# Designing a minibinder for a leucine-binding protein domain

A surface that mixes exposed backbone, hydrophobic side chains and charged groups poses a compound problem: a binder must cover nonpolar area while replacing the hydrogen bonds to water that buried polar groups give up. The site considered here, on a leucine-binding protein domain-containing protein from an Acidimicrobiales bacterium, is such a surface. All structures and changes in binding described below are computed, not measured.

Target sequence: MDLNAMKTMAQELSRQGMGDVVLYHPNTYNHPFVAEAGDLFDGDFVTPQFMPFEADADNAMQEAFIDTMTELGRDLSELAMIGWINADAAYTAVLSAGPVFDQKSAIDALNSRTDYDAGGLIVPIDWSRQHVPPVEGDAANDYALECFAPVRMSGGALETVADPATPWFCWDNTTLDWAEPTQTVFGG

Starting minibinder, 86 residues: GESFSEPVTADVIFASERLGKSVPFTIELKPEQSNYSEEIILSEDTVLEVDAAPYSFKKNEKFLIIRARLIVKGRVETYFFVIELK

The two are predicted to dock like this:
């Protein structure tokens, strides 16, 4: 759903006395949109796919991103961070393939990684499992670790609800206790 | 788990670009129920699995964490979101 459509729908629900209905915000981690919306979505949560900019985890990769955006005179943005992470993945693939590589050897090198996390910007990915069929009876095969890093909309801004140093809430699906997440951080 | 001493009802509209439409559903927790689970069959190859549990991000505030797993032709995407209860 386009961001302006979500804003319009929220305003219409409120106007019709249906403000109790919860709107899910799956991809609204967007600082200009939140600023423009003001208090319309106050108290609502968004769940970025990478470590929130509101975290304070002393992460070297995030510091490098922020320093680079500042040097370029650019605002922080979700799309810029996604591009940064994609560039890191491509660079990692090439480095892992060695000084003499081709497209196949770079893809093979990336697919062999079991813990890619873009320097701690994302939840670690086991790329060796992403391109093979699921193994029956292996609970860890598809969803061993599921995480999110919620932030809350307040007055045209976003704030963490976690300890800023450990912004991720994670569930270890190899146990059965879904209701008790661990707060954590990735990378170093 | 956490639970509430009173029954809880939450109406949700789940929207997904992958689906191209919205899916409404209602979460109902009985008193002392610590987990909610529902499977919503959308078509022969498309399912939405909903799990929810109470969680306390701040003292004296009541939250419900919702995990929605969208399964299309066996491929899964997981979505998390949070509701504050009044």
């Amino acid at each position: 759903m386009d961001l302006n459509a979500m804003k319009t729908m929220a305003q219409e629900l409120s106007r019709q006395g249906m403000g109790d209905v919860v709107l899910y915000h799956p991809n609204t981690y967007n600082h200009p949109f939140v600023a423009e919306a003001g208090d319309l979505f106050d108290g609502d949560f968004v769940t970025p796919q990478f470590m929130p900019f509101e975290a304070d985890a002393d992460n070297a990769m995030q510091e490098a991103f922020i320093d680079t955006m500042t040097e370029l005179g650019r605002d922080l943005s979700e799309l810029a961070m996604i591009g940064w992470i994609n560039a890191d993945a491509a660079y990692t693939a090439v480095l892992s393939a060695g000084p003499v590589f081709d497209q196949k050897s770079a893809i093979d090198a990336l697919n062999s990684r079991t813990d890619y996390d873009a320097g701690g910007l994302i939840v670690p990915i086991d790329w060796s499992r992403q391109h093979v069929p699921p193994v029956e009876g292996d609970a860890a095969n598809d969803y061993a670790l599921e995480c999110f890093a919620p932030v809350r909309m307040s007055g045209g801004a976003l704030e963490t609800v976690a300890d800023p140093a450990t912004p991720w809430f994670c569930w270890d699906n190899t146990t059965l206790d879904w209701a008790e997440p661990t707060q954590t951080v990735f990378g170093g | 788990g956490e639970s509430f001493s009173e029954p809880v009802t939450a109406d949700v509209i789940f929207a997904s670009e992958r689906l191209g439409k919205s899916v409404p559903f209602t979460i109902e927790l009985k008193p002392e129920q610590s987990n909610y689970s529902e499977e919503i069959i959308l078509s022969e190859d498309t399912v939405l699995e909903v799990d929810a549990a109470p969680y306390s991000f701040k003292k004296n505030e009541k939250f419900l964490i919702i995990r929605a797993r969208l399964i299309v032709k066996g491929r899964v995407e997981t979505y998390f979101f949070v509701i504050e209860l009044k």

The binder's first strand runs alongside target V21 to Y24. Its fourth, fifth and sixth strands cover target F45, F148, F169 and W171 and reach the target's charged E146 and R152. Each design is built from the current lead, initially this starting sequence, and compared with it.

## Design 1: A15T+Y79F+I83K

The predicted consequence of A15T+Y79F+I83K is strengthened binding. Binder F79 still rests against target Y24 without its hydroxyl, and K83 keeps the contact with target V22, presumably through its methylene chain. Binder position 15 stays peripheral, while V12 and I13 gain contacts with target V22 and L23. A better-seated first strand may explain the gain, although no single edit can be credited. This design becomes the current lead.

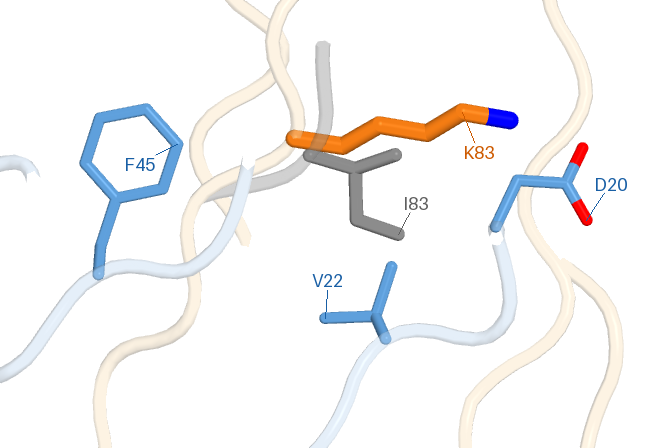
I83K beside target D20, V22 and F45, with the old side chain in gray, the new one in orange and target residues in blue. These views use one predicted model apiece and draw its polar contacts as dashes; a bond that most other predictions lack is treated as absent in the text.

## Design 2: D51P+K58L+V82Y

For the D51P+K58L+V82Y variant, we would expect binding to be far weaker than the current lead's. Leucine cannot make the hydrogen bonds that binder K58 donates to the backbone of target T160 and V161. Binder P51 only grazes target W178, and proline may also disturb its strand. Binder Y82 keeps valine's partners, target F45, F148 and P150. The edits are dropped.

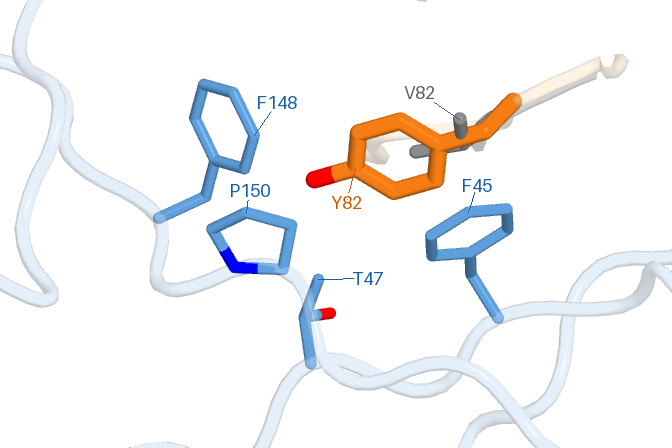
V82Y among target F45, T47, F148 and P150.

## Design 3: F57K+R67K

If the binder undergoes F57K+R67K, its complex with the target is predicted to form more readily. As the pose shifts, binder position 57 leaves target F169 and P181 for a salt bridge with E159 and hydrogen bonds to the backbone of T160 and A162. Binder Y55 takes over the contact with target F169. Binder K67 retains the salt bridge to target E146 and lies against W171 instead of W178. The pair thus seems to add polar bonds while keeping much of the hydrophobic cover, and both edits are carried forward.

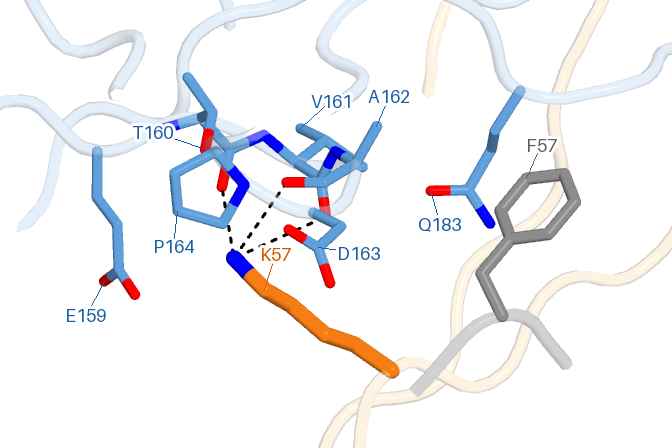
F57K beside target E159 to P164 and Q183.

## Design 4: G1D+K57N+K67Q

The modelled consequence of G1D+K57N+K67Q is weakened binding. Replacing the two lysines with amides removes salt bridges to target E159 and E146, and binder D1 places a negative charge near target E180. Each edit makes the binder more negative opposite an acidic residue, a plausible cause of the loss. The current lead stands.

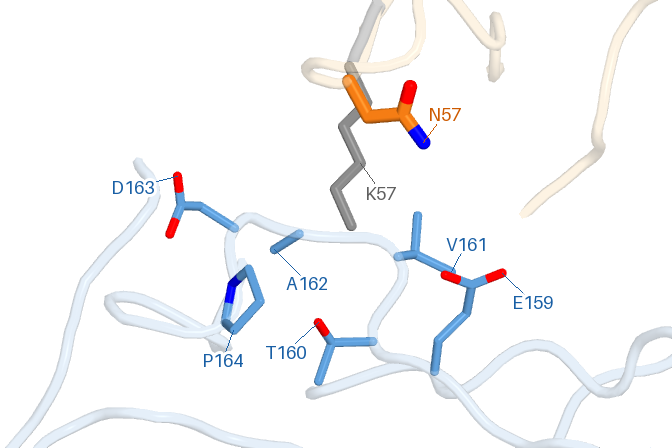
K57N beside target E159 to P164.

## Design 5: G1F+K57D

For G1F+K57D, we would expect weaker binding than the current lead's. Binder F1 gains contacts with target F169 and E180 to T182, but D57 forfeits lysine's salt bridge and hydrogen bonds. Binder K58 and K59 find salt bridges with target D163 and E159, while several contacts with target V22 disappear. The gains apparently do not cover the losses, and neither edit is kept.

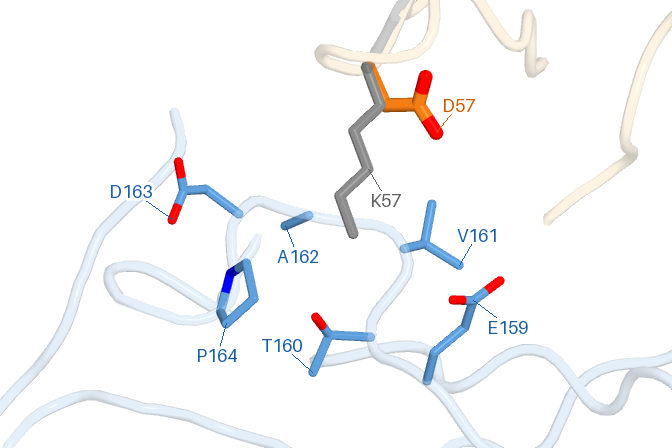
K57D beside target E159 to P164.

## Design 6: I13R+K67N+F80Y

With I13R+K67N+F80Y, the complex is predicted to form about as readily as before. Binder R13 loses isoleucine's hold on target V21 and V22, and N67 gives up the salt bridge to target E146. Binder Y80 preserves the ring's contacts with target E146, C147, F148 and W171 and adds a hydrogen bond to E146, which may compensate. The current lead is unchanged.

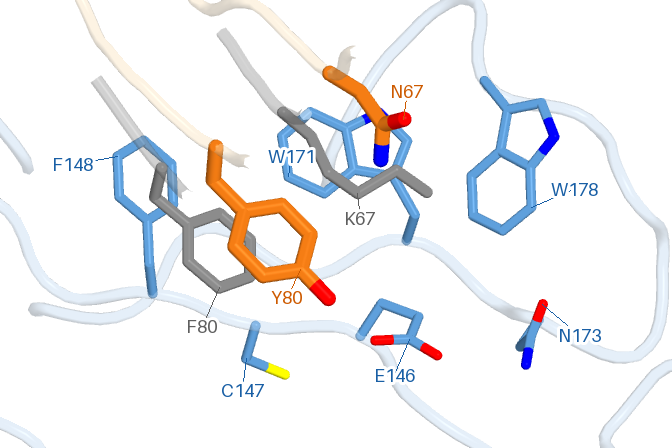
F80Y and K67N with target E146, F148, W171 and W178.

## Design 7: E2P+P24K+I65L

The computed consequence of E2P+P24K+I65L is strengthened binding. Binder position 2 still only skirts target E180, and binder position 24 has no lasting contact in either form. Binder L65 stays against target F148 and F169 but leaves W171. These contacts do not explain the improvement. All three edits pass into the current lead.

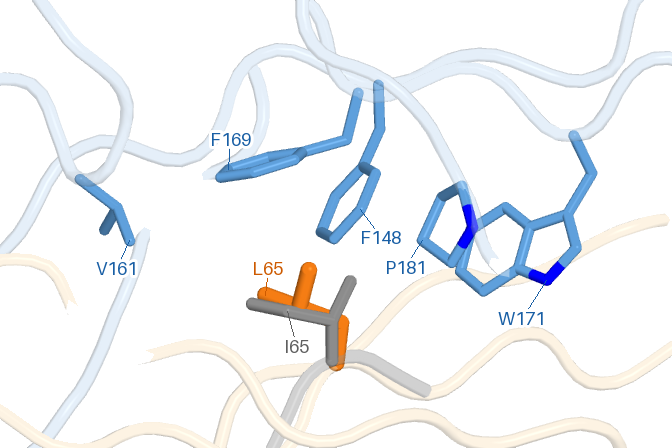
I65L among target F148, V161, F169 and W171.

## Design 8: T15W+K57D+F79L

For T15W+K57D+F79L, we would expect binding on par with the current lead's. Binder W15 finds no stable partner, and L79 maintains the contact with target Y24. Binder D57 again loses the bonds to target E159 and the adjacent backbone, while binder K58 pairs with target D163. Lysine at binder position 57 therefore appears dispensable in this background. The edits are not adopted.

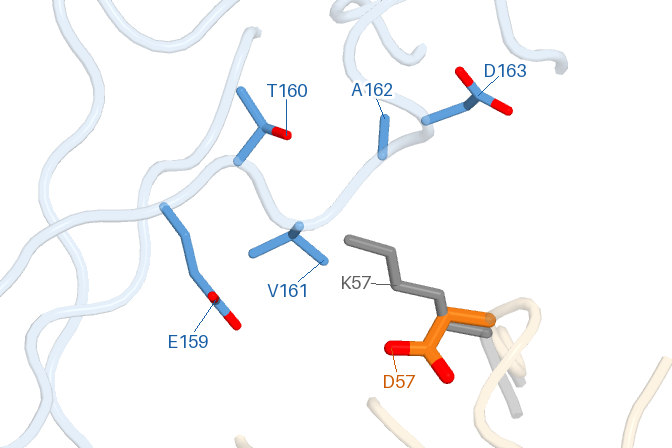
K57D beside target E159 to D163.

## Design 9: I13F+K21V+F63Y

If the binder undergoes I13F+K21V+F63Y, the complex is expected to form about as readily. Binder F13 keeps a backbone hydrogen bond to target V22 but loses the one to Y24 and the packing against V21 and L23. Binder Y63 adds target R152 to its contacts with F45 and V161, and binder position 21 remains unengaged. Losses and gains seem to balance, and the current lead stays.

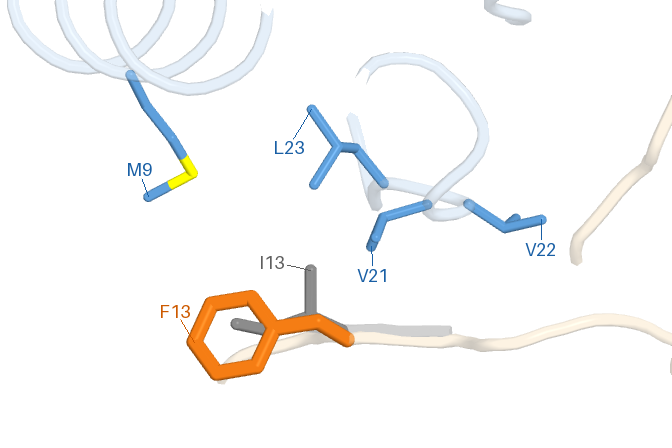
I13F near target M9, V21, V22 and L23.

## Design 10: Y55F+K83S+E84W

The predicted consequence of Y55F+K83S+E84W is weakened binding. Binder F55 retains tyrosine's partners, target V161, F169 and Q183. However, binder S83 no longer reaches target V22, W84 gives up the salt bridge to target R152, and the first strand loses contacts. This suggests that the cost lies more with these two edits than with the missing hydroxyl. The design is set aside.

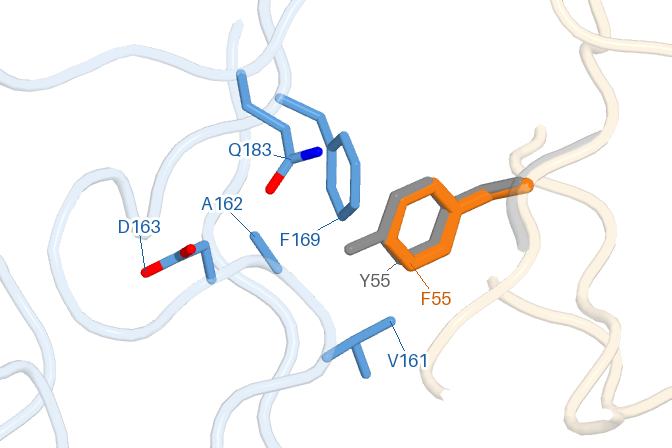
Y55F with target V161, F169 and Q183.

## Design 11: D11L+F63L+F80V

For D11L+F63L+F80V, we would expect far weaker binding than the current lead's. Binder V80 retains target F148 but loses E146, C147 and W171, and binder L63 scarcely reaches target F45 and V161. Binder L11 keeps its backbone hydrogen bond and adds a contact with target V21. Shrinking two aromatic side chains together probably leaves the hydrophobic patch underpacked. None of the edits is kept.

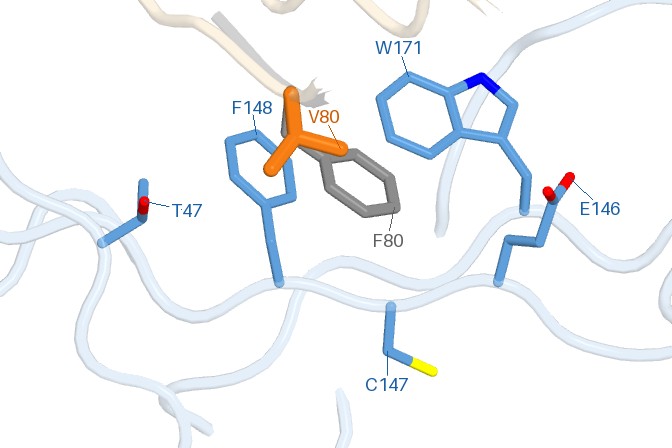
F80V among target T47, E146, C147, F148 and W171.

## Design 12: I13V+I66L+R69D

With I13V+I66L+R69D, the complex is predicted to form less readily. Binder D69 replaces a salt bridge to target E146 with a close approach of like charges, and the hydrogen bond to target N173 is lost. Binder V13 disengages from target V21 to Y24, while binder position 66 remains marginal. Repulsion and a loosened first strand may both contribute. The current lead is retained.

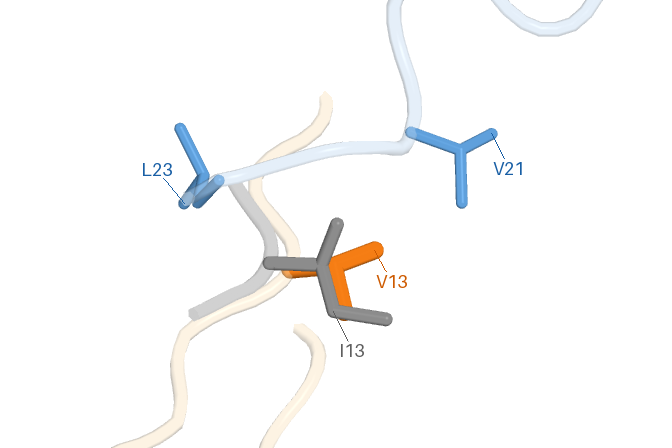
I13V near target V21 and L23, with the old binder superimposed on the new pose.

## Design 13: S34T+Y55L+F80K

The modelled consequence of S34T+Y55L+F80K is greatly weakened binding. Binder K80 gains a salt bridge to target E146 and still touches F148 and W171, but a flexible, charged chain is probably a poor substitute for a ring there. Binder L55 keeps target F169 while trading V161 and Q183 for P181, and binder T34 loses a faint contact with target E180. The two aromatic losses cannot be separated, and the edits are discarded.

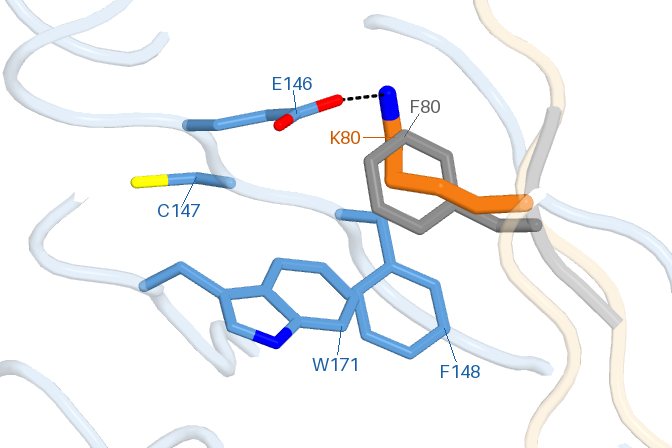
F80K among target E146, C147, F148 and W171.

## Design 14: P2E+K67Y

For P2E+K67Y, we would expect binding far weaker than the current lead's. P2E restores the starting residue with no evident change in contact. Binder Y67 exchanges the salt bridge to target E146 for a hydrogen bond to N173, and the binder's first strand loses contacts with target V21 and V22. Since design 6 tolerates losing this salt bridge, tyrosine's bulk may matter too, though P2E cannot be excluded. The current lead stands.

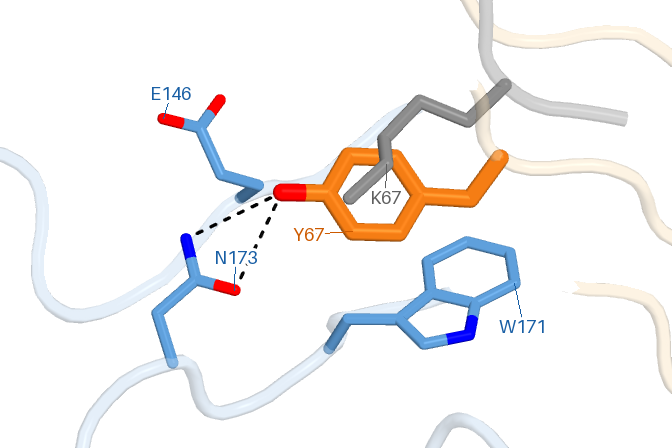
K67Y with target E146, W171 and N173.

## Design 15: I13T+N35I+K67Q

If the binder undergoes I13T+N35I+K67Q, the complex is expected to form less readily. The pose shifts, and binder T13 loses its contacts with target V21 to Y24. Binder Q67 offers target E146 a hydrogen bond in place of a salt bridge. Binder I35 extends its contact from target A179 to W178 and E180, apparently too little to compensate. The edits are dropped.

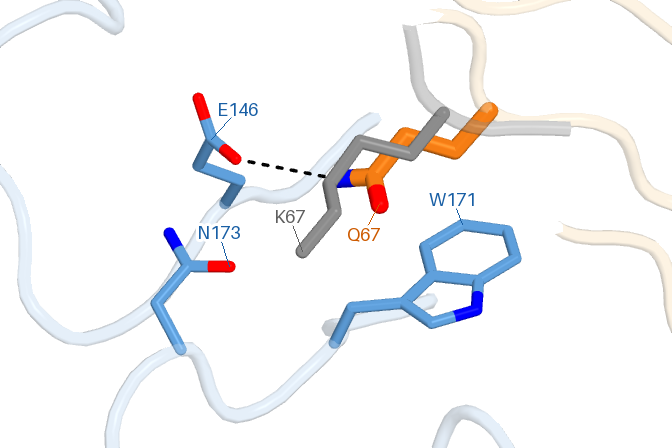
K67Q with target E146, W171 and N173.

## Design 16: I13A+R69Y

The predicted consequence of I13A+R69Y is preserved binding. Binder A13 loses the packing against target V21 and L23 and the backbone bond to Y24, but keeps that to V22. Binder Y69 lies against target E146 and hydrogen-bonds to it, although neither it nor binder K67 now forms a salt bridge there. A neutral donor may therefore suffice in this setting. The current lead is unchanged.

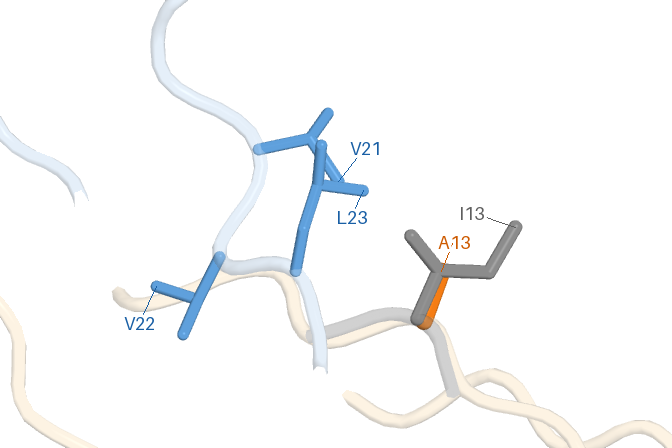
I13A beside target V21, V22 and L23.

## What the target asks of a binder

Design 7 is the best overall. It carries A15T+Y79F+I83K, F57K+R67K and E2P+P24K+I65L, has a confidently modelled interface, and is predicted to bind far better than the start.

Final sequence: GPSFSEPVTADVIFTSERLGKSVKFTIELKPEQSNYSEEIILSEDTVLEVDAAPYSKKKNEKFLLIKARLIVKGRVETFFFVKELK

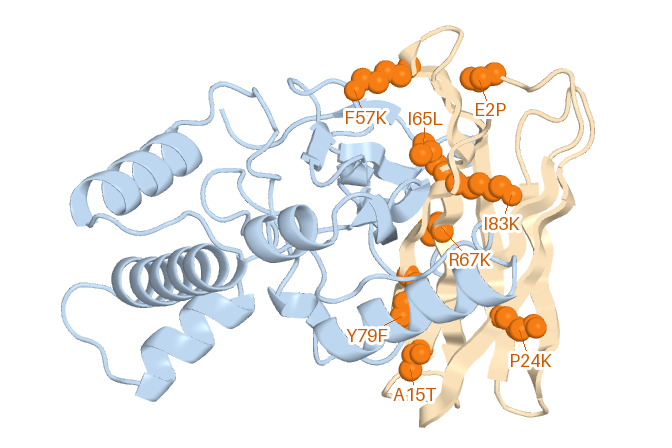
The final complex, with the target in pale blue, the binder in pale orange and side chains that differ from the start as orange spheres.

Because every design combines edits, preferences at single positions remain inferences. The predictions favor aromatic side chains at binder positions 55, 63 and 80, supported by aliphatic L65 and V82, over target F45, F148, V161, F169 and W171. Both designs that remove two of these rings fare far worse, whereas tyrosine appears acceptable at 63 or 80.

Around this patch, the predictions favor complementary charges: binder K57 opposite target E159, binder K67 and R69 opposite target E146, and binder E84 opposite target R152. Each of the three positive residues can be replaced in some combination, but never with a predicted gain.

Along target V21 to Y24, the predictions favor backbone pairing through binder positions 11 and 13, a hydrophobic side chain at 79 and enough length at 83 to reach target V22. Binder position 13 accepts varied residues, although isoleucine makes the fullest contact.

The changes to avoid, on these predictions, are acidic residues facing target E146 or E180, small or charged replacements for the central rings, a bulky ring at binder position 67, and the D51P+K58L+V82Y combination, which puts proline into an interface strand and removes hydrogen bonds to the target's backbone.